Target, a Fis family transcriptional regulator from Burkholderiaceae: MPANRKTRKPYIARSKRKDITSFLFEGNAPLDNSTRTAILTAVHAAALSISRGENVKSAWHTVVNALNIAQILCEEAGNGKVGLEVVYAAQNAMIDAAERFHATGRLVFGAGGLPAMNSGIDLFEQLIETVTKLQYTRAAGESVRRNESGKVVMVRNSGGTKRFELRAA

Starting minibinder: IEIIFPVDSDNVRVELDSDDATLTYTVSDGKVYITLTNMKLYKLYRIRVFVDGVLDATFEVRMFELN

Modelled complex:
Amino acid sequence: MPANRKTRKPYIARSKRKDITSFLFEGNAPLDNSTRTAILTAVHAAALSISRGENVKSAWHTVVNALNIAQILCEEAGNGKVGLEVVYAAQNAMIDAAERFHATGRLVFGAGGLPAMNSGIDLFEQLIETVTKLQYTRAAGESVRRNESGKVVMVRNSGGTKRFELRAA
Amino acid sequence: IEIIFPVDSDNVRVELDSDDATLTYTVSDGKVYITLTNMKLYKLYRIRVFVDGVLDATFEVRMFELN
Repeated sequence: MPANRKTRKPYIARSKRKDITSFLFEGNAPLDNSTRTAILTAVHAAALSISRGENVKSAWHTVVNALNIAQILCEEAGNGKVGLEVVYAAQNAMIDAAERFHATGRLVFGAGGLPAMNSGIDLFEQLIETVTKLQYTRAAGESVRRNESGKVVMVRNSGGTKRFELRAA
Repeated sequence: IEIIFPVDSDNVRVELDSDDATLTYTVSDGKVYITLTNMKLYKLYRIRVFVDGVLDATFEVRMFELN
């Protein structure tokens, strides 16, 4: 029997709690519309705040968090290269803007930066319309773990799509 | 930072393309554990992982903060 290479994820996160068993049965369902809408509204509001120069620290973190989730989802989905290139371009734009913020106090994108950010957000939107609750929750949890140190590290495997783990400290 | 990456062999060599940061690594239980420290903010670092003499991964790493 050939292995089914779809995005099926038979293995379970490292949790051993009884509550996780209940979650796994629900986790095969798609994200519900109200949850998906709330997430996307927050991300789009953050993108607008960035373009207006308002609340840029909070908005920057909101967008970067969504892009980090998108990265993890692309890695888990097995269709990594096309999606990861879009995510990486968006992440690079966000990092370049943060460098300008560090240098000048203003979050400013270079040529092509805002389009790259918007393409990454568009990909994030496409991903969360297709993922299960389990897939999203796992990716969101990993994204939070990556940001606990107060520093953000972008890591990209430019030579392939094999999964890797990243720990901040 | 620590990057944890599966490898099919314990014959692993890891290279960093810069002299201004510190890279160490160990191989255990089918994984390589790569630690990169003393990175400069906003600088791009490349880490190349060779398994049995063949390039298996290139990690591009960039660190930043927005406080």

Every structure and effect described here is computed rather than measured.

For the L66->N variant, binding to the target is predicted to be worse. In the starting design, which is the first baseline, binder loop residue L66 rests against target K57, W60, A98 and F101, and its backbone hydrogen bonds to target H61. The variant cannot be placed reliably, but a polar amide is probably a poor substitute for leucine on this largely nonpolar surface.

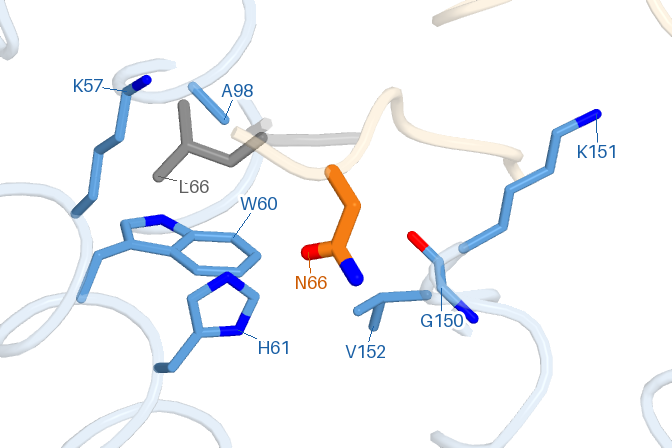
L66->N overlaid on the baseline pose, with the old side chain gray, the new one orange and target residues, including K57, W60 and A98, blue. Each close-up shows one of several predicted models, with close polar atoms joined by dashes; some don't hold up in repeat predictions, and the text doesn't count them.

F64->Y, in the same binder loop, is predicted to disfavor binding. F64 sits among target W60, I95 and V152 and shares a backbone hydrogen bond with V152. Tyrosine adds only a hydroxyl, which may be costly to bury among these groups, though there is no dependable pose to confirm that.

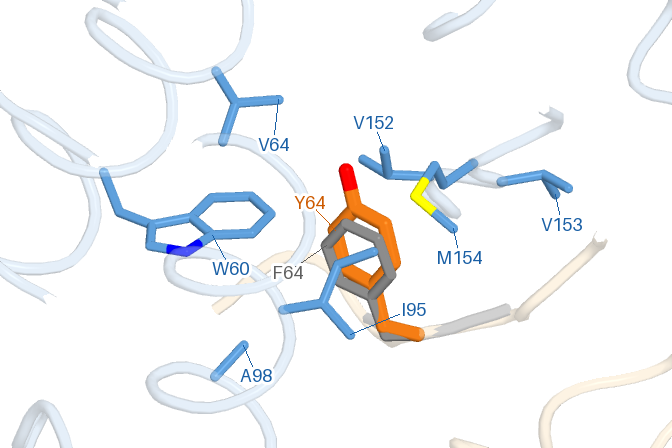
F64->Y overlaid on the baseline pose beside target W60, I95 and V152.

The M63->F variant's predicted engagement with the target intensifies. At this position in binder strand 6, both side chains lie against target K151 and V153, and the rigid ring may cover them better than flexible methionine does. Elsewhere, binder R62 gains a hydrogen bond to target N92, while binder F59 loses contact with target V155. F63 joins the baseline.

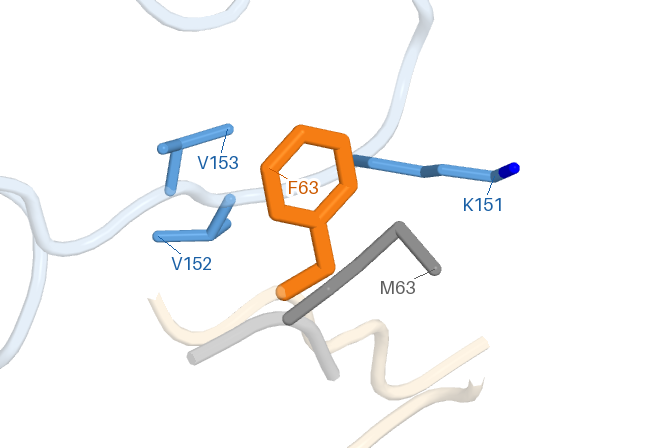
M63->F with target K151, V152 and V153.

From what the model says, F59->E with V61->F likely diminishes binding sharply. In the baseline's strand 6, F59 meets target N157 and F164, and V61 meets target V155. The variant has no trustworthy pose. A charge next to an aromatic ring could be the problem, as could extra bulk at 61, and the paired edit cannot separate them.

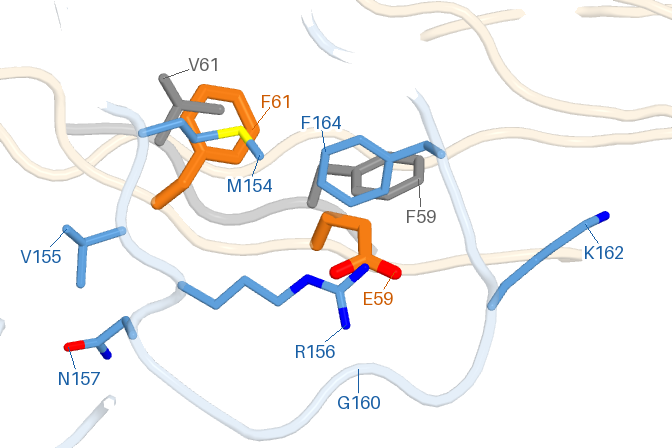
F59->E and V61->F near target V155, N157 and F164.

Set E2->F plus E65->P against the baseline, and the variant is predicted to bind far more weakly. Binder E2, in strand 1, pairs its backbone with target R167, while binder loop residue E65 only grazes target G150 and K151. These contacts do not explain so large a drop, and the new pose is uncertain. Proline may restrict the loop, but either edit could be responsible.

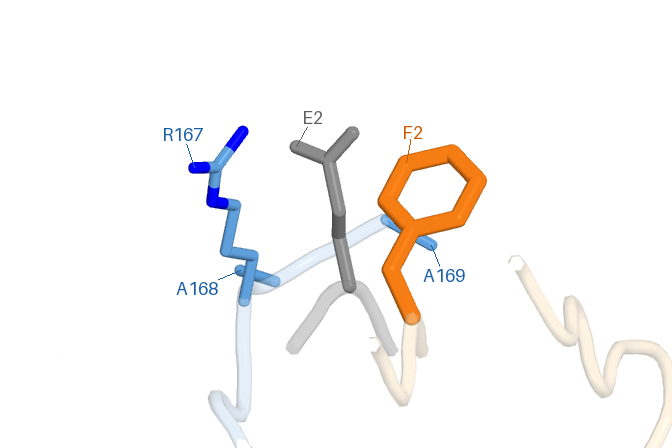
E2->F with target R167, A168 and A169.

For the F64->L variant, the modelled interface binds worse. Leucine keeps target W60, I95 and the backbone bond to V152, but trades the side-chain contacts with target V64 and V152 for M154. Binder R62 also loses its salt bridge to target D96. New hydrogen bonds from binder Y42 and E65 to target H102 apparently do not compensate, so F64 stays.

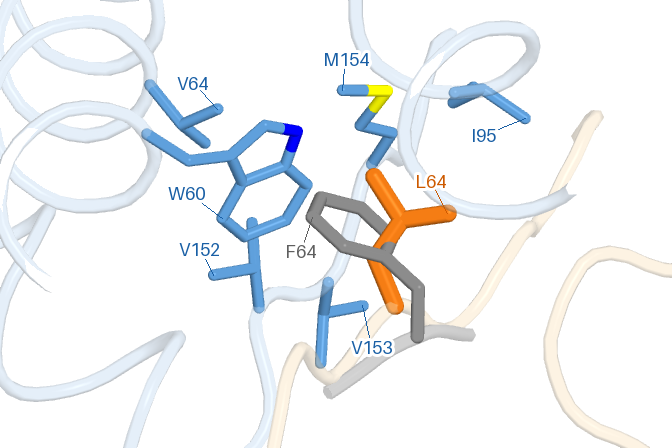
F64->L among target W60, V64, I95, V152 and M154.

L66->S in the binder's loop strongly disfavors predicted binding. No reliable pose emerges, but serine is small and polar and could hardly cover target W60, A98 and F101 as leucine does. Together with the asparagine result, this suggests that the present baseline needs a nonpolar side chain here.

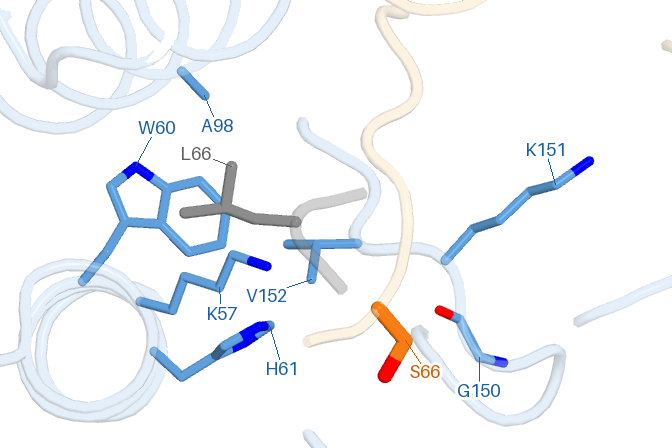
L66->S overlaid on the baseline pose near target K57, W60, H61 and A98.

With F63->Y and L66->N together, computed engagement fades markedly. The edits add a hydroxyl to the ring beside target K151 and V153 and again remove the leucine from target W60 and F101, leaving the binder's placement unresolved. L66->N was already unfavorable on the starting design, so the tyrosine's own effect is unknown.

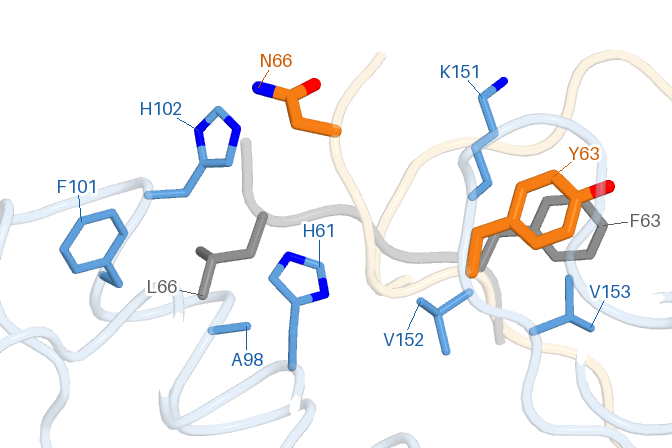
F63->Y and L66->N overlaid on the baseline pose near target A98, F101, K151 and V153.

According to the model, P6->G with Y42->L likely weakens binding a great deal. The backbone of binder P6, in strand 1, hydrogen bonds to target K162, and binder loop residue Y42 leans on a target helix at A98, E99 and H102. Glycine may loosen the strand and leucine may cover less of the helix, but without a firm pose both ideas are inference.

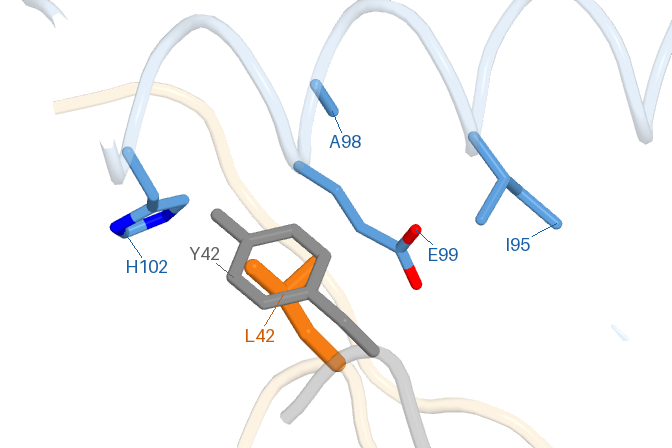
Y42->L beside target I95, A98, E99 and H102.

The variant with F64->I and L66->I is expected to bind about the same as the baseline. Binder I64 keeps target W60, I95 and the backbone bond to V152, and picks up M154. Binder I66 touches target W60, H61 and F101, giving up K57 and A98. Keeping both positions hydrophobic seems sufficient, even though binder R62 loses its polar links to target N92 and D96. Neither edit is carried forward.

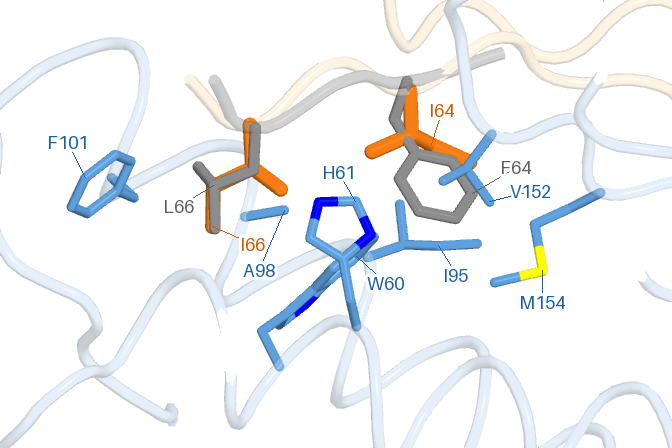
F64->I and L66->I with target W60, H61, I95, F101 and M154.

For the R62->F variant, the interface is predicted to bind better. In strand 6, arginine offered a hydrogen bond to target N92 and a salt bridge to D96. Phenylalanine gives up both, keeps target I95 and M154 along with the backbone pairing, and adds contact with E99. A ring plausibly suits those nonpolar side chains better than a long charged group does. Binder Y42 and L66 both lose contact with target A98, yet the variant becomes the baseline.

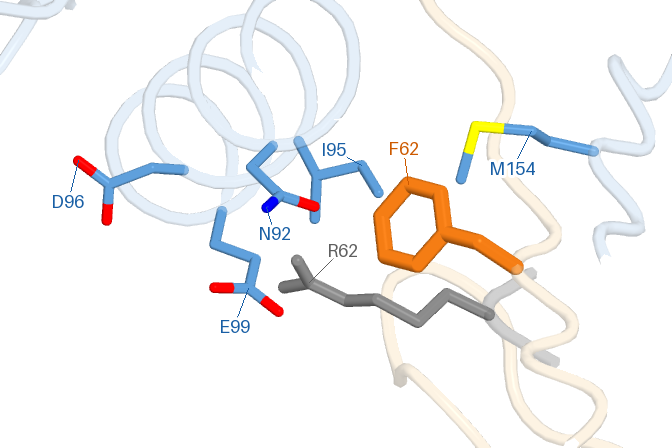
R62->F with target N92, I95, D96, E99 and M154.

E2->M and L66->P, at opposite ends of the binder chain, together favor predicted binding. M2 retains the backbone pairing with target R167 and lies along that residue in place of forming a salt bridge. Binder L66 by now rests only on target H61, and P66 touches target K151 instead. Leucine's reduced role may be why it has become replaceable. Both edits enter the baseline, though neither can be credited alone.

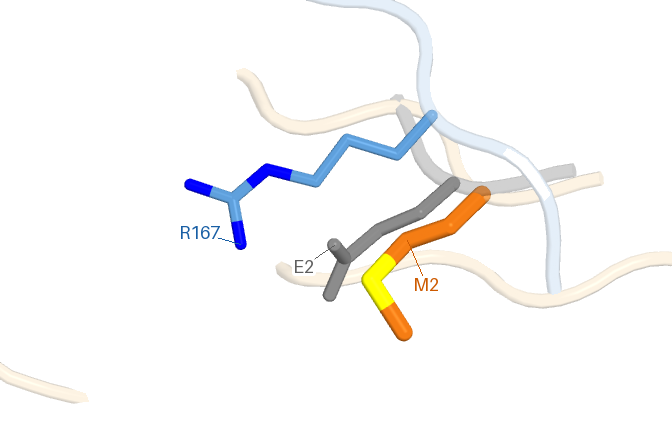
E2->M beside target R167.

With F5->L and E60->Q, modelled engagement remains about steady. Binder L5, in strand 1, touches target K162 as phenylalanine did. Binder Q60, in strand 6, replaces the salt bridge to target R156 with a hydrogen bond, and keeps both the backbone pairing and the hydrogen bond to target S158. The contacts are largely preserved, which fits the outcome, and the baseline is unchanged.

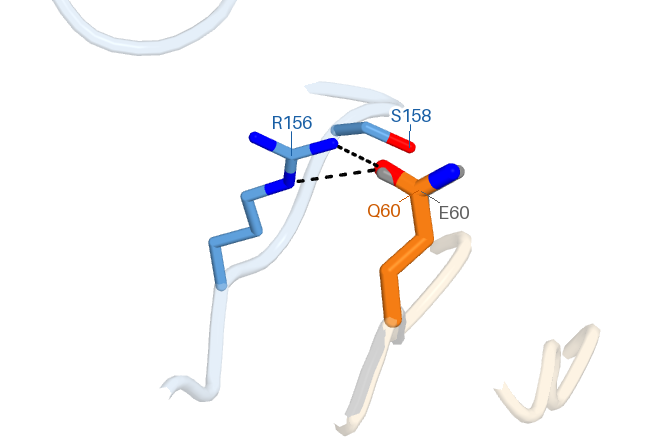
E60->Q with target R156 and S158.

The model indicates that M2->Y with E60->K likely diminishes binding severely. Y2 makes the same kinds of contact with target R167 as methionine. K60, however, loses the salt bridge and backbone pairing with target R156 and the hydrogen bond to S158, touching V155 instead. Binder T58 also loses its backbone pairing with target S158. Repulsion between lysine and arginine may be peeling the strands apart, although the tyrosine could contribute too.

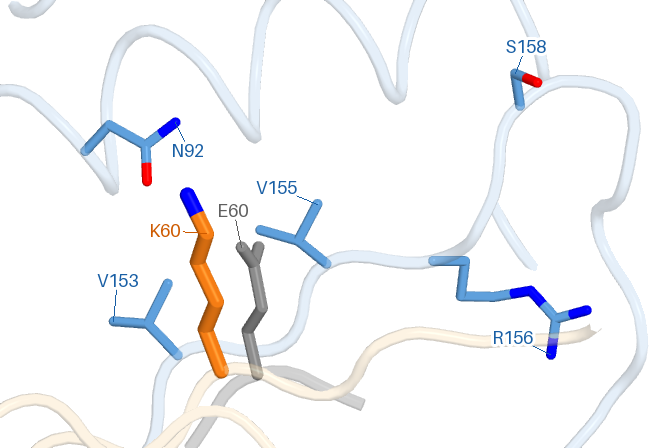
E60->K near target V155, R156 and S158.

Compared with the baseline, the variant carrying M2->Y and F64->L is computed to bind far more weakly. Y2 again holds on to target R167. Binder F64 now contacts target K57, W60, H61, A98 and V153, and leucine drops K57 and A98, while binder E65 loses its backbone hydrogen bond to target H61. Each edit has appeared in an unfavorable variant before, so the blame cannot be divided.

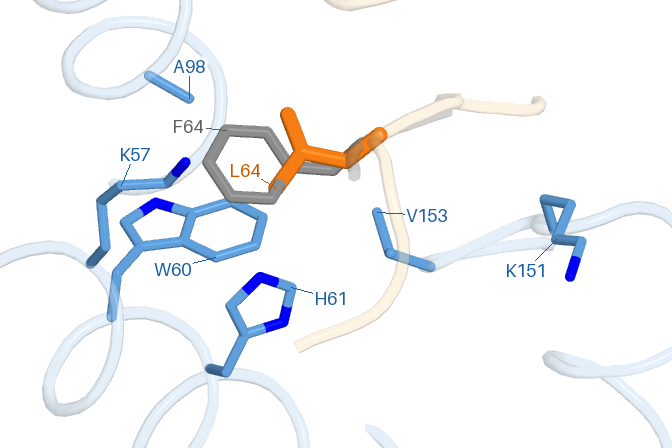
F64->L among target K57, W60, H61, A98 and V153.

For the variant with F5->I and F64->A, predicted binding is better. Binder I5 keeps target K162 and also reaches F164. Binder A64 retains only target W60 and V153, while binder Y42 regains target A98. The added strand contact may outweigh the lost ring, or alanine may let the loop settle differently. The contacts do not settle this, and the leucine results show that smaller is not automatically better at 64. Both edits join the baseline.

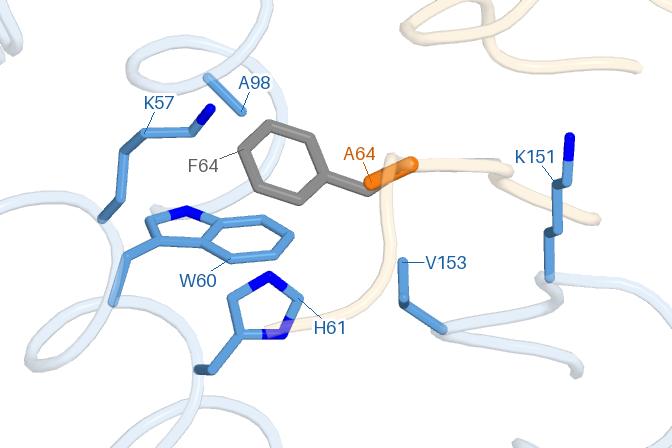
F64->A with target K57, W60, H61, A98 and V153.

F59->G and F63->L, both in binder strand 6, are predicted to disfavor binding. Glycine removes the ring that lay against target N157 and F164, leaving only a glancing contact, although binder A57 now reaches target F164. L63 keeps target V152 and adds K151. Lost packing and a more flexible strand at 59 are the likelier cause, but that edit is not tested alone.

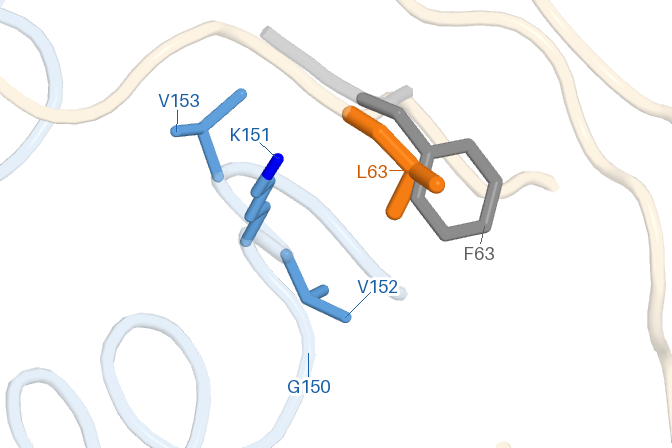
F63->L beside target G150, K151, V152 and V153.

Going by the model, L41->V with F59->Y likely reduces binding. Binder loop position 41 hardly reaches the target with either side chain. Y59 still lies against target N157 and F164, but hydrogen bonds disappear between binder T58 and target N157, and between binder E60 and target S158. The hydroxyl may nudge the strand out of position, though an indirect effect of valine remains possible.

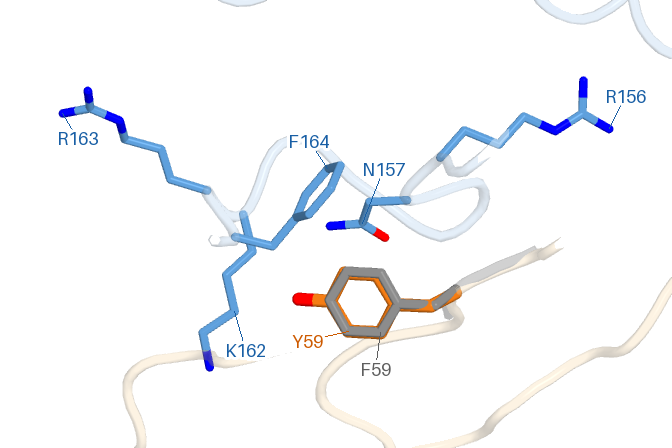
F59->Y with target R156, N157, K162 and F164.

The best design overall is the baseline established by F5->I and F64->A, which also carries M63->F, R62->F, E2->M and L66->P. It is predicted to bind far better than the start, with a confidently modelled interface.

Final sequence: IMIIIPVDSDNVRVELDSDDATLTYTVSDGKVYITLTNMKLYKLYRIRVFVDGVLDATFEVFFAEPN

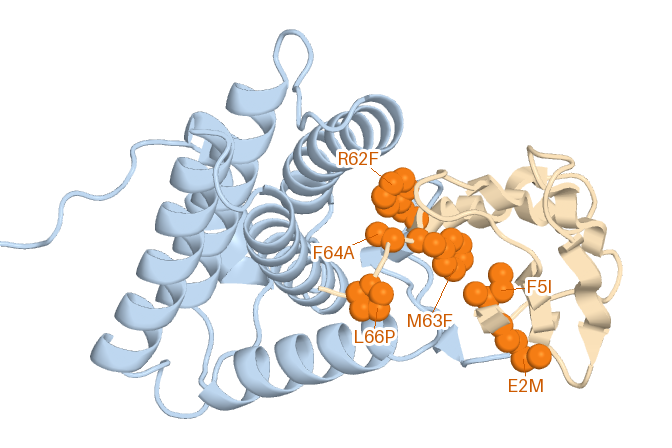
The final complex, with the target pale blue, the binder pale orange and side chains that differ from the start as orange spheres.

For this target, the predictions favor a binder that pairs backbones along two strands: binder M2 and I4 with target R167 and E165, and binder T58, E60 and F62 with target S158, R156, M154 and V153. They favor mostly nonpolar side chains on that framework. Phenylalanine at binder 62 and 63 has the clearest support, since each helped as a single edit. F62 ends up against target W60, I95, A98 and M154, and F63 against V152. Binder I3, I5 and F59 gather around target F164, while binder Y42 covers target A98 and H102.

At binder 60, the predictions favor a partner for target R156 and S158, with glutamate retained and glutamine apparently tolerated. Binder D56 and E65 add salt bridges to target K162 and K57. The loop's preferences depend on context: bulky hydrophobic residues at 64 and 66 suit the early designs, whereas alanine and proline are accepted in designs with F62, each alongside another edit.

The predictions argue against tyrosine or leucine at binder 64, and against small polar residues at 66 while it faces target W60 and F101. Less certainly, because the evidence comes from paired edits, they also disfavor lysine at binder 60, aromatic rings at 2, proline at 65, and replacing P6, Y42 or F59.